Target, a SUF system Fe-S cluster assembly regulator from unclassified Gammaproteobacteria: MLRISKLTDYATLIMSHLAADPERLESAAVIADALHLGLPTVSKLLKLLADAGLVTSARGSDGGYRLARSPAQITLSDVIAAIDGDLALTICCEGDKLCSLNMTCTIQDNWKVINHMVQDLLAQFTVKDMTSPLRSKSWLYGK

Starting antibody Fv: VH: EVQLVESGGGLVQPGGSLRLSCAASGFSILLYSIHWVRQAPGKGLEWVAAIRAILDDIYYADSVKGRFTISADTSKNTAYLQMNSLRAEDTAVYYCSRRRPGSPFDVWGQGTLVTVSS VL: DIQMTQSPSSLSASVGDRVTITCRASQDIGKSLAWYQQKPGKAPKLLIYSADNLESGVPSRFSGSRSGTDFTLTISSLQPEDFATYYCQQYYDYPFTFGQGTKVEIK

Here is the predicted structure of the unmutated complex.
Amino acid sequence: MLRISKLTDYATLIMSHLAADPERLESAAVIADALHLGLPTVSKLLKLLADAGLVTSARGSDGGYRLARSPAQITLSDVIAAIDGDLALTICCEGDKLCSLNMTCTIQDNWKVINHMVQDLLAQFTVKDMTSPLRSKSWLYGK
Amino acid sequence: EVQLVESGGGLVQPGGSLRLSCAASGFSILLYSIHWVRQAPGKGLEWVAAIRAILDDIYYADSVKGRFTISADTSKNTAYLQMNSLRAEDTAVYYCSRRRPGSPFDVWGQGTLVTVSS
Amino acid sequence: DIQMTQSPSSLSASVGDRVTITCRASQDIGKSLAWYQQKPGKAPKLLIYSADNLESGVPSRFSGSRSGTDFTLTISSLQPEDFATYYCQQYYDYPFTFGQGTKVEIK
Repeated sequence: MLRISKLTDYATLIMSHLAADPERLESAAVIADALHLGLPTVSKLLKLLADAGLVTSARGSDGGYRLARSPAQITLSDVIAAIDGDLALTICCEGDKLCSLNMTCTIQDNWKVINHMVQDLLAQFTVKDMTSPLRSKSWLYGK
Repeated sequence: EVQLVESGGGLVQPGGSLRLSCAASGFSILLYSIHWVRQAPGKGLEWVAAIRAILDDIYYADSVKGRFTISADTSKNTAYLQMNSLRAEDTAVYYCSRRRPGSPFDVWGQGTLVTVSS
Repeated sequence: DIQMTQSPSSLSASVGDRVTITCRASQDIGKSLAWYQQKPGKAPKLLIYSADNLESGVPSRFSGSRSGTDFTLTISSLQPEDFATYYCQQYYDYPFTFGQGTKVEIK
């Protein structure tokens, strides 16, 4: 089963919340109250998102946050990378050191290919897309 | 190898129609949006249309809206540009290209020439 | 629509020269700006994405920078293969728009 972390799930909620009014600066406290999340968790996630260039804080507004790019230009892959780093389906995809201990490169190479395909799929969906129901259209119905 | 190949260009009279194809290989058009960008002889680049097939998102430049239709056939991994009511100012080399949200055009086809002339 | 004003329209330079091309956006586009190189009869080639990130395989003599809505492409030491037309392009919002182009010619 493919799984993202709980922190990545919360970060997606934060990003979707900010996307509703992209020009407005909001404090970590206001965001935490709106999402019913703990302030320390929201502050940590906003720092990670800012370090990744996905949100900016404004000086003179006492620590307000907003999206750094249009919600249509921030992907789910960007958010996952900011919080969890590279998505890894197996322990061999997490680094070369662990896989060199195994010496079995064919299975590792195949998992890397599959992992890239999953990341490419997640790069198609944006923060803007997550603000409303997703509807797969003609390609799912064979038309 | 990631590749885009345009076809279907040619000479057509004003008011006529033409359908361009953009065949993708080495990647799925479900994973990248497909865009048409044109360049009139001796002129700059003009974005024309886009389709994000996974969500059926479609966009047009105002200069072609109502006359051009972009579509995709994911089973053939190919996008199309149906051009109707063609005008002399539509004369250009038509490129297809791909992108993901937040990224620019990283792969381009070689282009296909459309000439609209009496 | 977001207008991209590119300058100069052309320039002449010698091999080894430092070349600077500028592009101004009509509104804030963040870092959603790309630079392309196009040679005659060929498709454009991506050089710079996100205003200042070098595309894989592009020589390090190319660099980009941003100051507000002003963007700059710099070639630190011009090479014979760099004589081409260069375009900026915003990908912040539809419709996507290009600068008018800058032709870099041999002196």

The site combines target residues from Arg69 to Thr75, a partly helical stretch from Asp120 to Asp129, and a C-terminal region that includes Leu134, Ser138 and Trp139. Binder residues are marked HC (heavy chain) or LC (light chain), and unmarked residues are the target's. Numbering runs sequentially along each chain. Every structure and binding change here comes from computation, and none is measured.

The starting design has no reliably modelled position on the target. It is the first incumbent, the best design so far, against which a mutant is compared.

Grafting HC L30M, HC L55V and HC D56G onto the incumbent loosens its predicted grip on the target. The replacements put a more flexible side chain in CDR-H1, and shorten a hydrophobic side chain and remove a charge in CDR-H2. Neither design docks convincingly, so contacts cannot explain the loss.

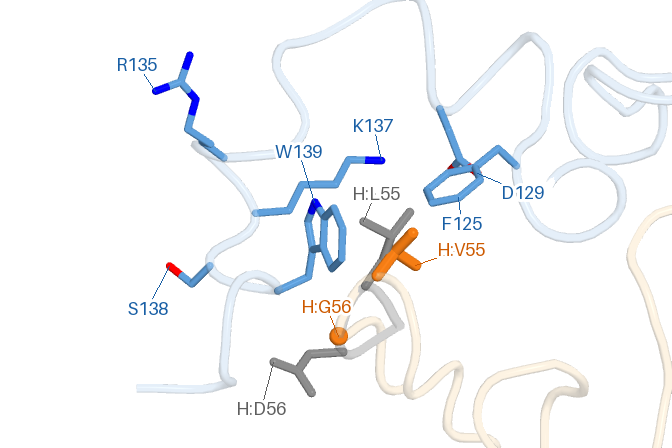
HC L55V and HC D56G, with old side chains in gray, new in orange, and target residues including Phe125, Asp129 and Ser138 in blue. Each close-up shows one of several predicted models, with close polar atoms joined by dashes; the text goes by what most predictions agree on, which may be fewer bonds.

Predicted affinity for the HC F105P mutant is compromised. Proline removes an aromatic ring and restricts the backbone near the base of CDR-H3. That may disturb the loop, but there is no dependable complex in which to check.

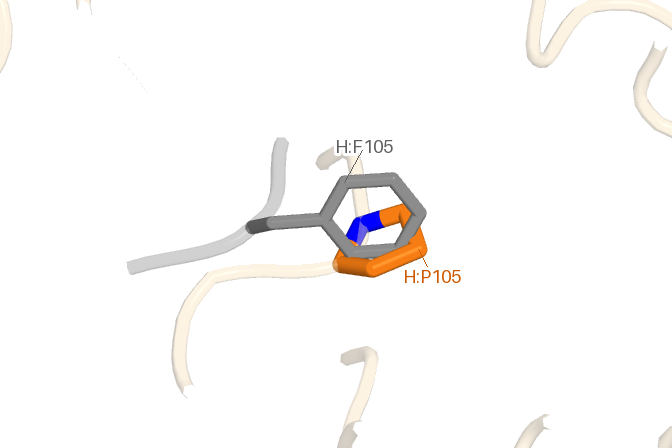
HC F105P, with no target residue close enough to be drawn.

With HC L31T in place, the target is predicted to be engaged worse than by the incumbent. This CDR-H1 side chain becomes smaller and more polar. The binder's placement stays uncertain, leaving the decline unexplained, and the starting design remains the incumbent.

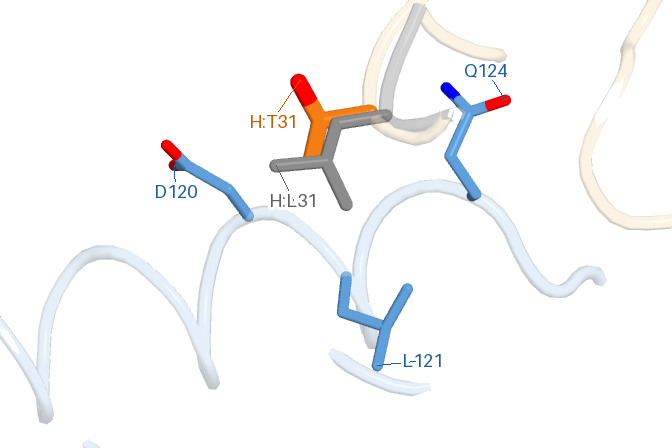
HC L31T with target Asp120, Leu121 and Gln124.

Modelled binding under HC L31T and HC R100Q is improved, and both replacements are carried forward. The Fv now takes a defined position. HC Thr31 rests against Asp120 and Leu121 and makes a backbone hydrogen bond to Gln124, while HC Gln100 in CDR-H3 hydrogen-bonds to the backbone of Asp120. Since HC L31T alone fares worse, HC R100Q makes the difference in this background. A shorter, neutral amide may fit against the target helix more easily than arginine.

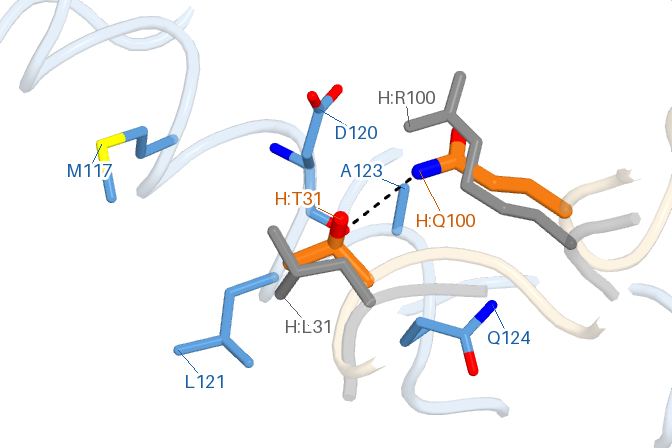
HC L31T and HC R100Q with target Met117, Asp120, Leu121, Ala123 and Gln124.

The HC R52L mutant is expected to lose a great deal of affinity. In the incumbent, HC Arg52 of CDR-H2 lies along Gln124, hydrogen-bonds to its backbone and forms a salt bridge with Asp129. Leucine can supply neither polar interaction, which probably explains why the mutant no longer settles on the site.

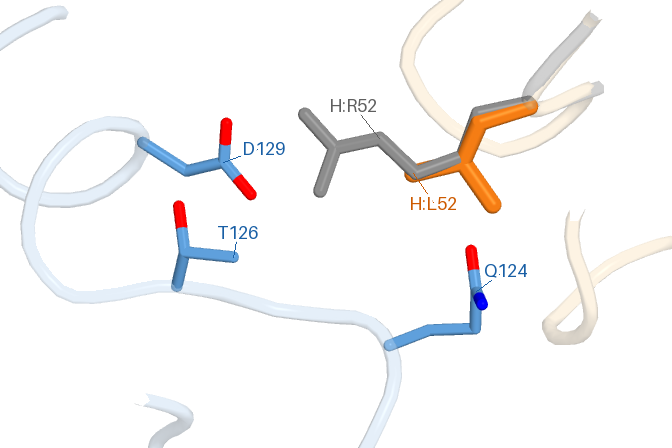
HC R52L laid onto the earlier design's pose, with target Gln124, Thr126 and Asp129.

For predicted binding, the combination of HC S33N, LC G30E and LC S32T is strongly beneficial, and this mutant becomes the incumbent. HC Ser33 only grazes Gln124, whereas the longer asparagine hydrogen-bonds to it. The two CDR-L1 positions, previously without lasting contact, now just reach the target: LC Glu30 at Arg69 and Ser70, and LC Thr32 at Gln73.

Contacts also shift elsewhere. HC Tyr32 gains a hydrogen bond to Asp120, and HC Gln100 adds packing against Ala123 and a hydrogen bond to Gln124. Meanwhile HC Thr31 loses its backbone bond to Gln124, HC Leu55 comes off Asp129, and HC Pro101 comes off Thr75. A better polar network around Gln124 may underlie the gain, but no single replacement can be credited.

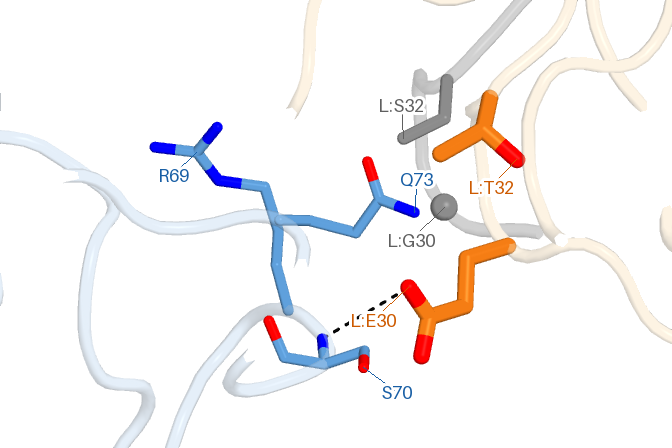
LC G30E and LC S32T with target Arg69, Ser70 and Gln73.

Adding HC I54A and HC P101V to the incumbent greatly loosens its modelled grip. HC Ile54 sits against Gln124, Phe125 and Trp139, with a backbone hydrogen bond to Trp139, and HC Pro101 lies against Gln124 and Thr126. The mutant has no clear binding mode. Alanine offers the aromatic rings much less surface and valine lacks proline's backbone constraint, so either could be responsible.

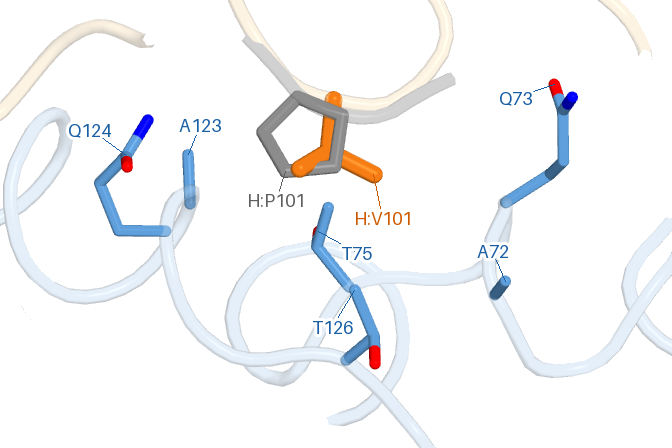
HC P101V with nearby target residues, including Thr75, Gln124 and Thr126.

Computed affinity with HC L55Y, HC P101Q and HC G102Y is severely compromised. Beforehand, HC Leu55 touches Phe125, HC Pro101 meets Gln124 and Thr126, and HC Gly102 makes a backbone hydrogen bond to Gln73. Afterwards the Fv cannot be placed with confidence. All three replacements add bulk, and those in CDR-H3 also alter backbone freedom, so crowding or a reshaped loop is plausible.

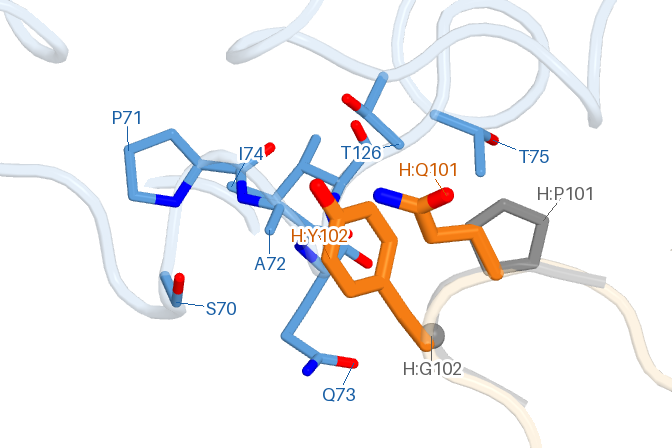
HC P101Q and HC G102Y laid onto the earlier design's pose, with target residues including Ala72, Gln73, Thr75 and Thr126.

With HC T31L, HC D56G and HC Q100D in place, predicted engagement is far worse than the incumbent's. HC Thr31 had covered Asp120 and Leu121, HC Asp56 had skimmed Ser138, and HC Gln100 had bonded to Gln124 and the Asp120 backbone. No dependable complex remains. Aspartate at HC 100 cannot donate a side-chain hydrogen bond and may be repelled by Asp120, although its effect is not isolated here.

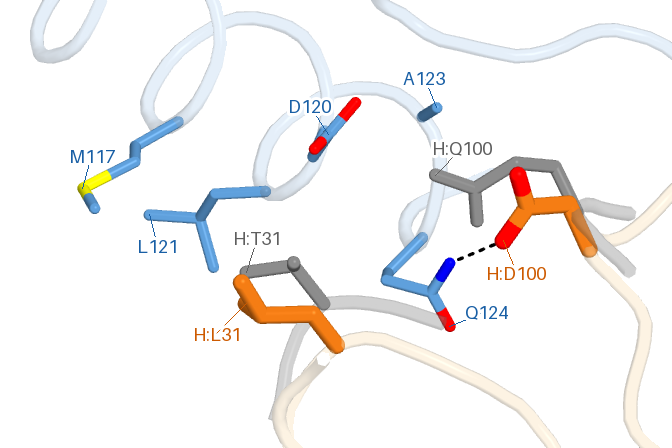
HC T31L and HC Q100D with target Met117, Asp120, Leu121, Ala123 and Gln124.

Modelled binding under HC R52S is badly impaired, and the docking becomes uncertain. Serine is polar, but it is uncharged and probably too short to link the Gln124 backbone with Asp129. As leucine also fares poorly, the position appears to need arginine's reach together with its charged, hydrogen-donating tip.

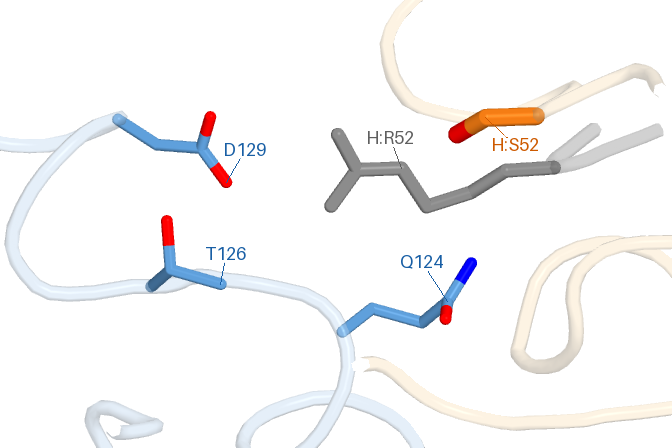
HC R52S with target Gln124, Thr126 and Asp129.

The HC L55Q mutant is predicted to lose much of its affinity. HC Leu55 leans on Phe125, and with glutamine there the Fv finds no convincing position. The side chains are similar in size, which suggests that this aromatic patch needs a nonpolar partner.

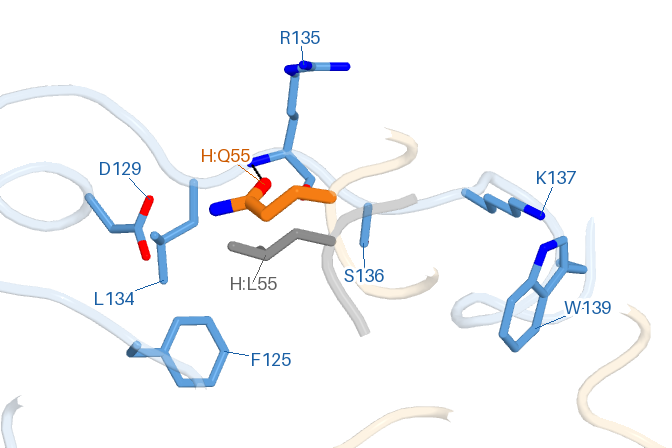
HC L55Q with target residues including Phe125, Asp129, Leu134 and Trp139.

For computed binding, LC Y92V is roughly neutral, so the incumbent keeps its tyrosine. Both residues make the same backbone hydrogen bond from CDR-L3 to Gln73. A main-chain contact can survive a change of side chain, which is probably why losing the ring matters little.

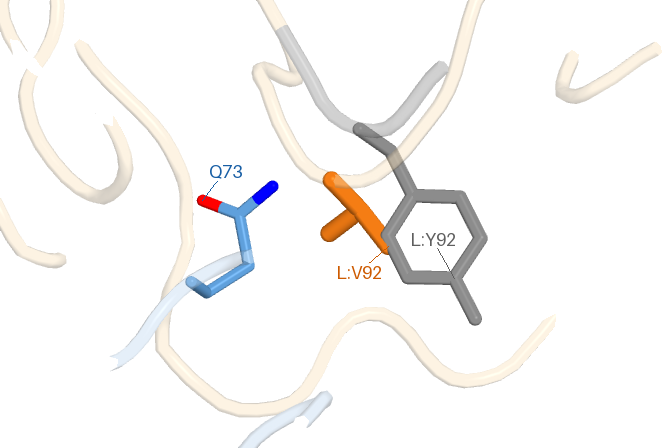
LC Y92V with target Gln73.

Grafting HC T31K, HC Y32I and HC P101N onto the incumbent sharply weakens its predicted hold. Isoleucine lacks the hydroxyl of HC Tyr32, a residue that hydrogen-bonds to Asp120. Lysine brings a long, charged chain to where HC Thr31 meets Asp120 and Leu121, and asparagine replaces the proline ring beside Gln124 and Thr126. The mutant has no well-defined placement, and the three effects cannot be separated.

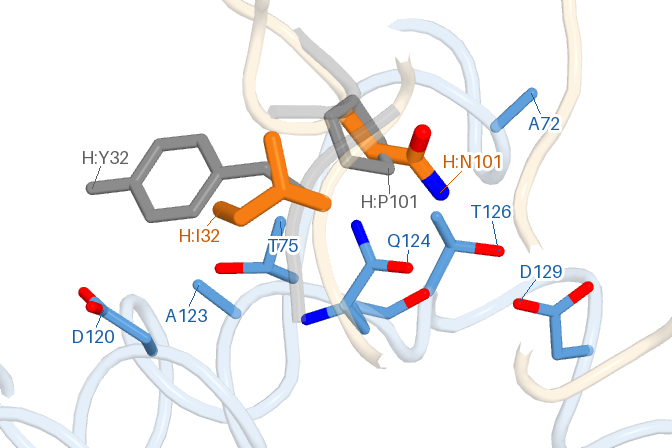
HC P101N and HC Y32I laid onto the earlier design's pose, with target residues including Asp120, Gln124 and Thr126.

Predicted affinity for HC A53L is improved, and the replacement joins the incumbent. The alanine in CDR-H2 only brushes Trp139, and the leucine only brushes Ser138, so direct contact hardly explains the gain. Nearby, however, HC Leu55 now packs against Leu134. The larger residue may act indirectly by adjusting how the loop sits.

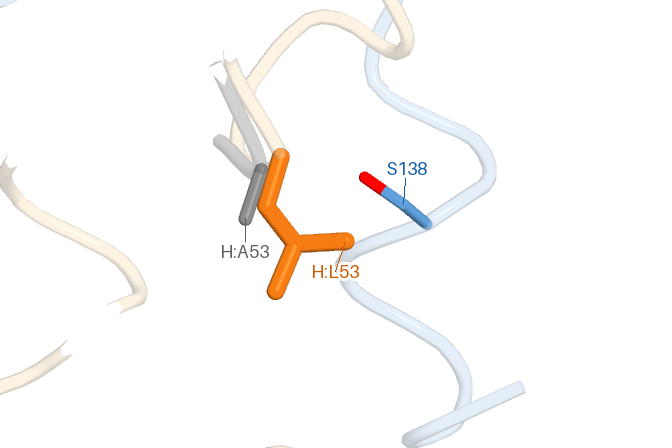
HC A53L with target Ser138.

With HC T31Q, HC Y32H and HC D56Q in place, the target is expected to be engaged less well than by the incumbent. HC Gln31 keeps the packing against Asp120 and Leu121. HC His32 still touches Asp120 but loses the hydrogen bond, and HC Gln56 gives up aspartate's faint contacts with Lys137 and Ser138. The missing bond is a likely contributor, since histidine has less reach than tyrosine, but it is not tested alone.

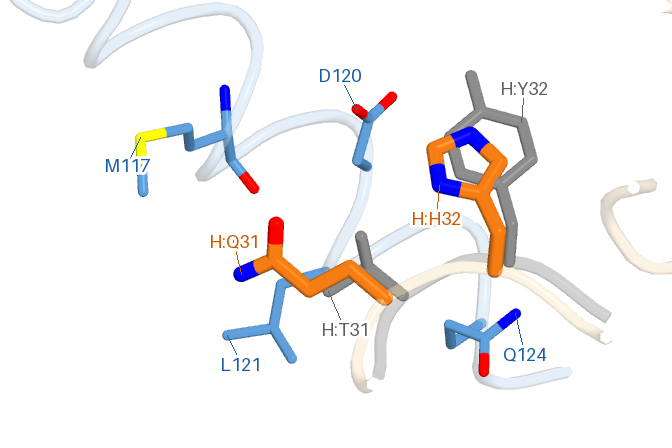
HC T31Q and HC Y32H with target Met117, Asp120, Leu121 and Gln124.

Computed binding under HC Q100W is severely impaired. Glutamine fits against Ala123 while bonding to Gln124 and the Asp120 backbone, whereas the tryptophan mutant has no reliable docking. A bulky, rigid indole probably cannot match the amide's fit or its ability to both donate and accept hydrogen bonds.

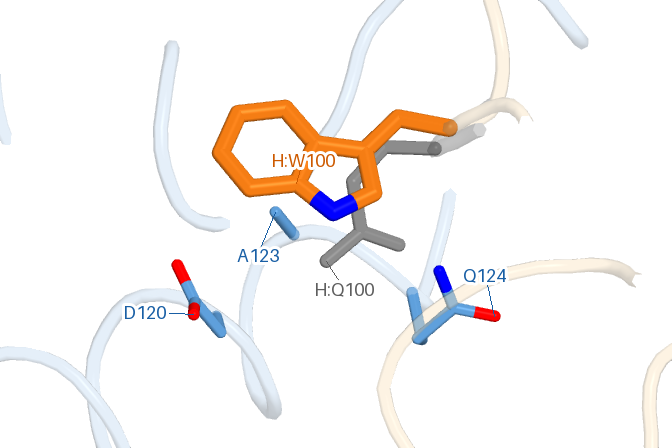
HC Q100W with target Asp120, Ala123 and Gln124.

The HC T31L mutant is predicted to keep about the affinity of the incumbent, which stays unchanged. Leucine, the starting residue, covers Asp120 and Leu121 as threonine does and also reaches Met117, with no clear benefit. Threonine therefore seems dispensable once the surrounding interface is established.

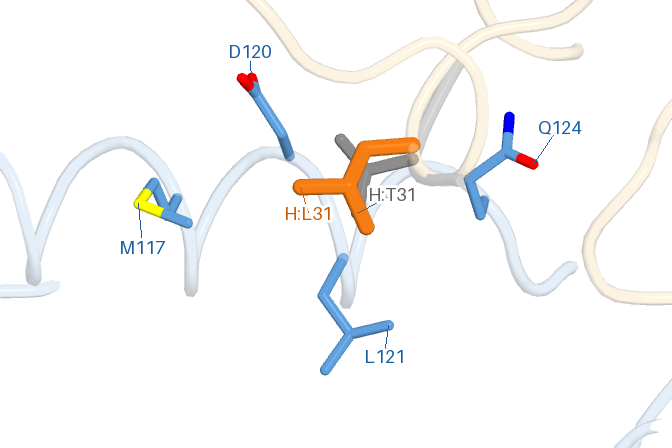
HC T31L with target Met117, Asp120, Leu121 and Gln124.

The best design overall carries HC L31T, HC S33N, HC A53L, HC R100Q, LC G30E and LC S32T: VH: EVQLVESGGGLVQPGGSLRLSCAASGFSILTYNIHWVRQAPGKGLEWVAAIRLILDDIYYADSVKGRFTISADTSKNTAYLQMNSLRAEDTAVYYCSRRQPGSPFDVWGQGTLVTVSS VL: DIQMTQSPSSLSASVGDRVTITCRASQDIEKTLAWYQQKPGKAPKLLIYSADNLESGVPSRFSGSRSGTDFTLTISSLQPEDFATYYCQQYYDYPFTFGQGTKVEIK

Its predicted binding is far better than that of the start, although the modelled interface is only moderately certain. In this complex, HC Leu55 lies against Phe125, Asp129 and Leu134. LC Glu30 rests on Arg69 and hydrogen-bonds to the Ser70 backbone, and LC Thr32 sits against Gln73.

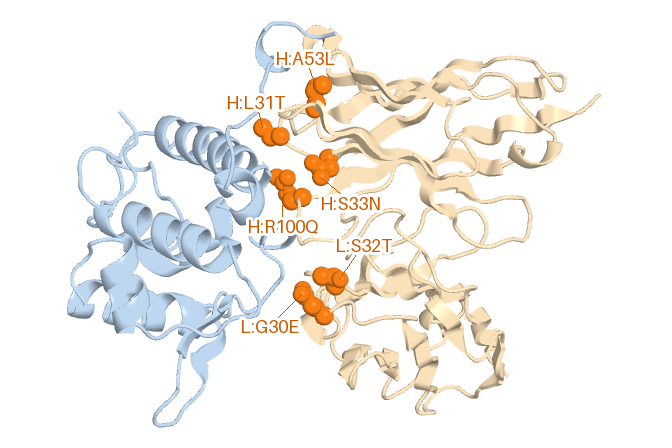
The whole final complex, with the target in pale blue, the binder in pale orange and side chains that differ from the start as orange spheres.

Against this target, the predictions favor a polar network around Asp120, Gln124 and Asp129, next to nonpolar packing at Phe125. Single replacements give the clearest support to a long, positive arginine at HC 52, a neutral glutamine amide at HC 100, and leucines at HC 55 and HC 53, the latter perhaps acting indirectly. Contacts and grouped replacements also point to hydrogen-bonding HC Tyr32 and HC Asn33, hydrophobic HC Ile54, compact HC Pro101 and HC Gly102, and polar LC Glu30 and LC Thr32. There is some freedom at HC 31, which accepts threonine or leucine, and at LC 92, which accepts tyrosine or valine.

The predictions disfavor shorter, uncharged residues at HC 52, a polar amide at HC 55, and arginine or tryptophan at HC 100. On evidence from grouped replacements only, they also argue against aspartate at HC 100, giving up tyrosine at HC 32, trimming HC 54, or altering the proline and glycine at HC 101 and HC 102.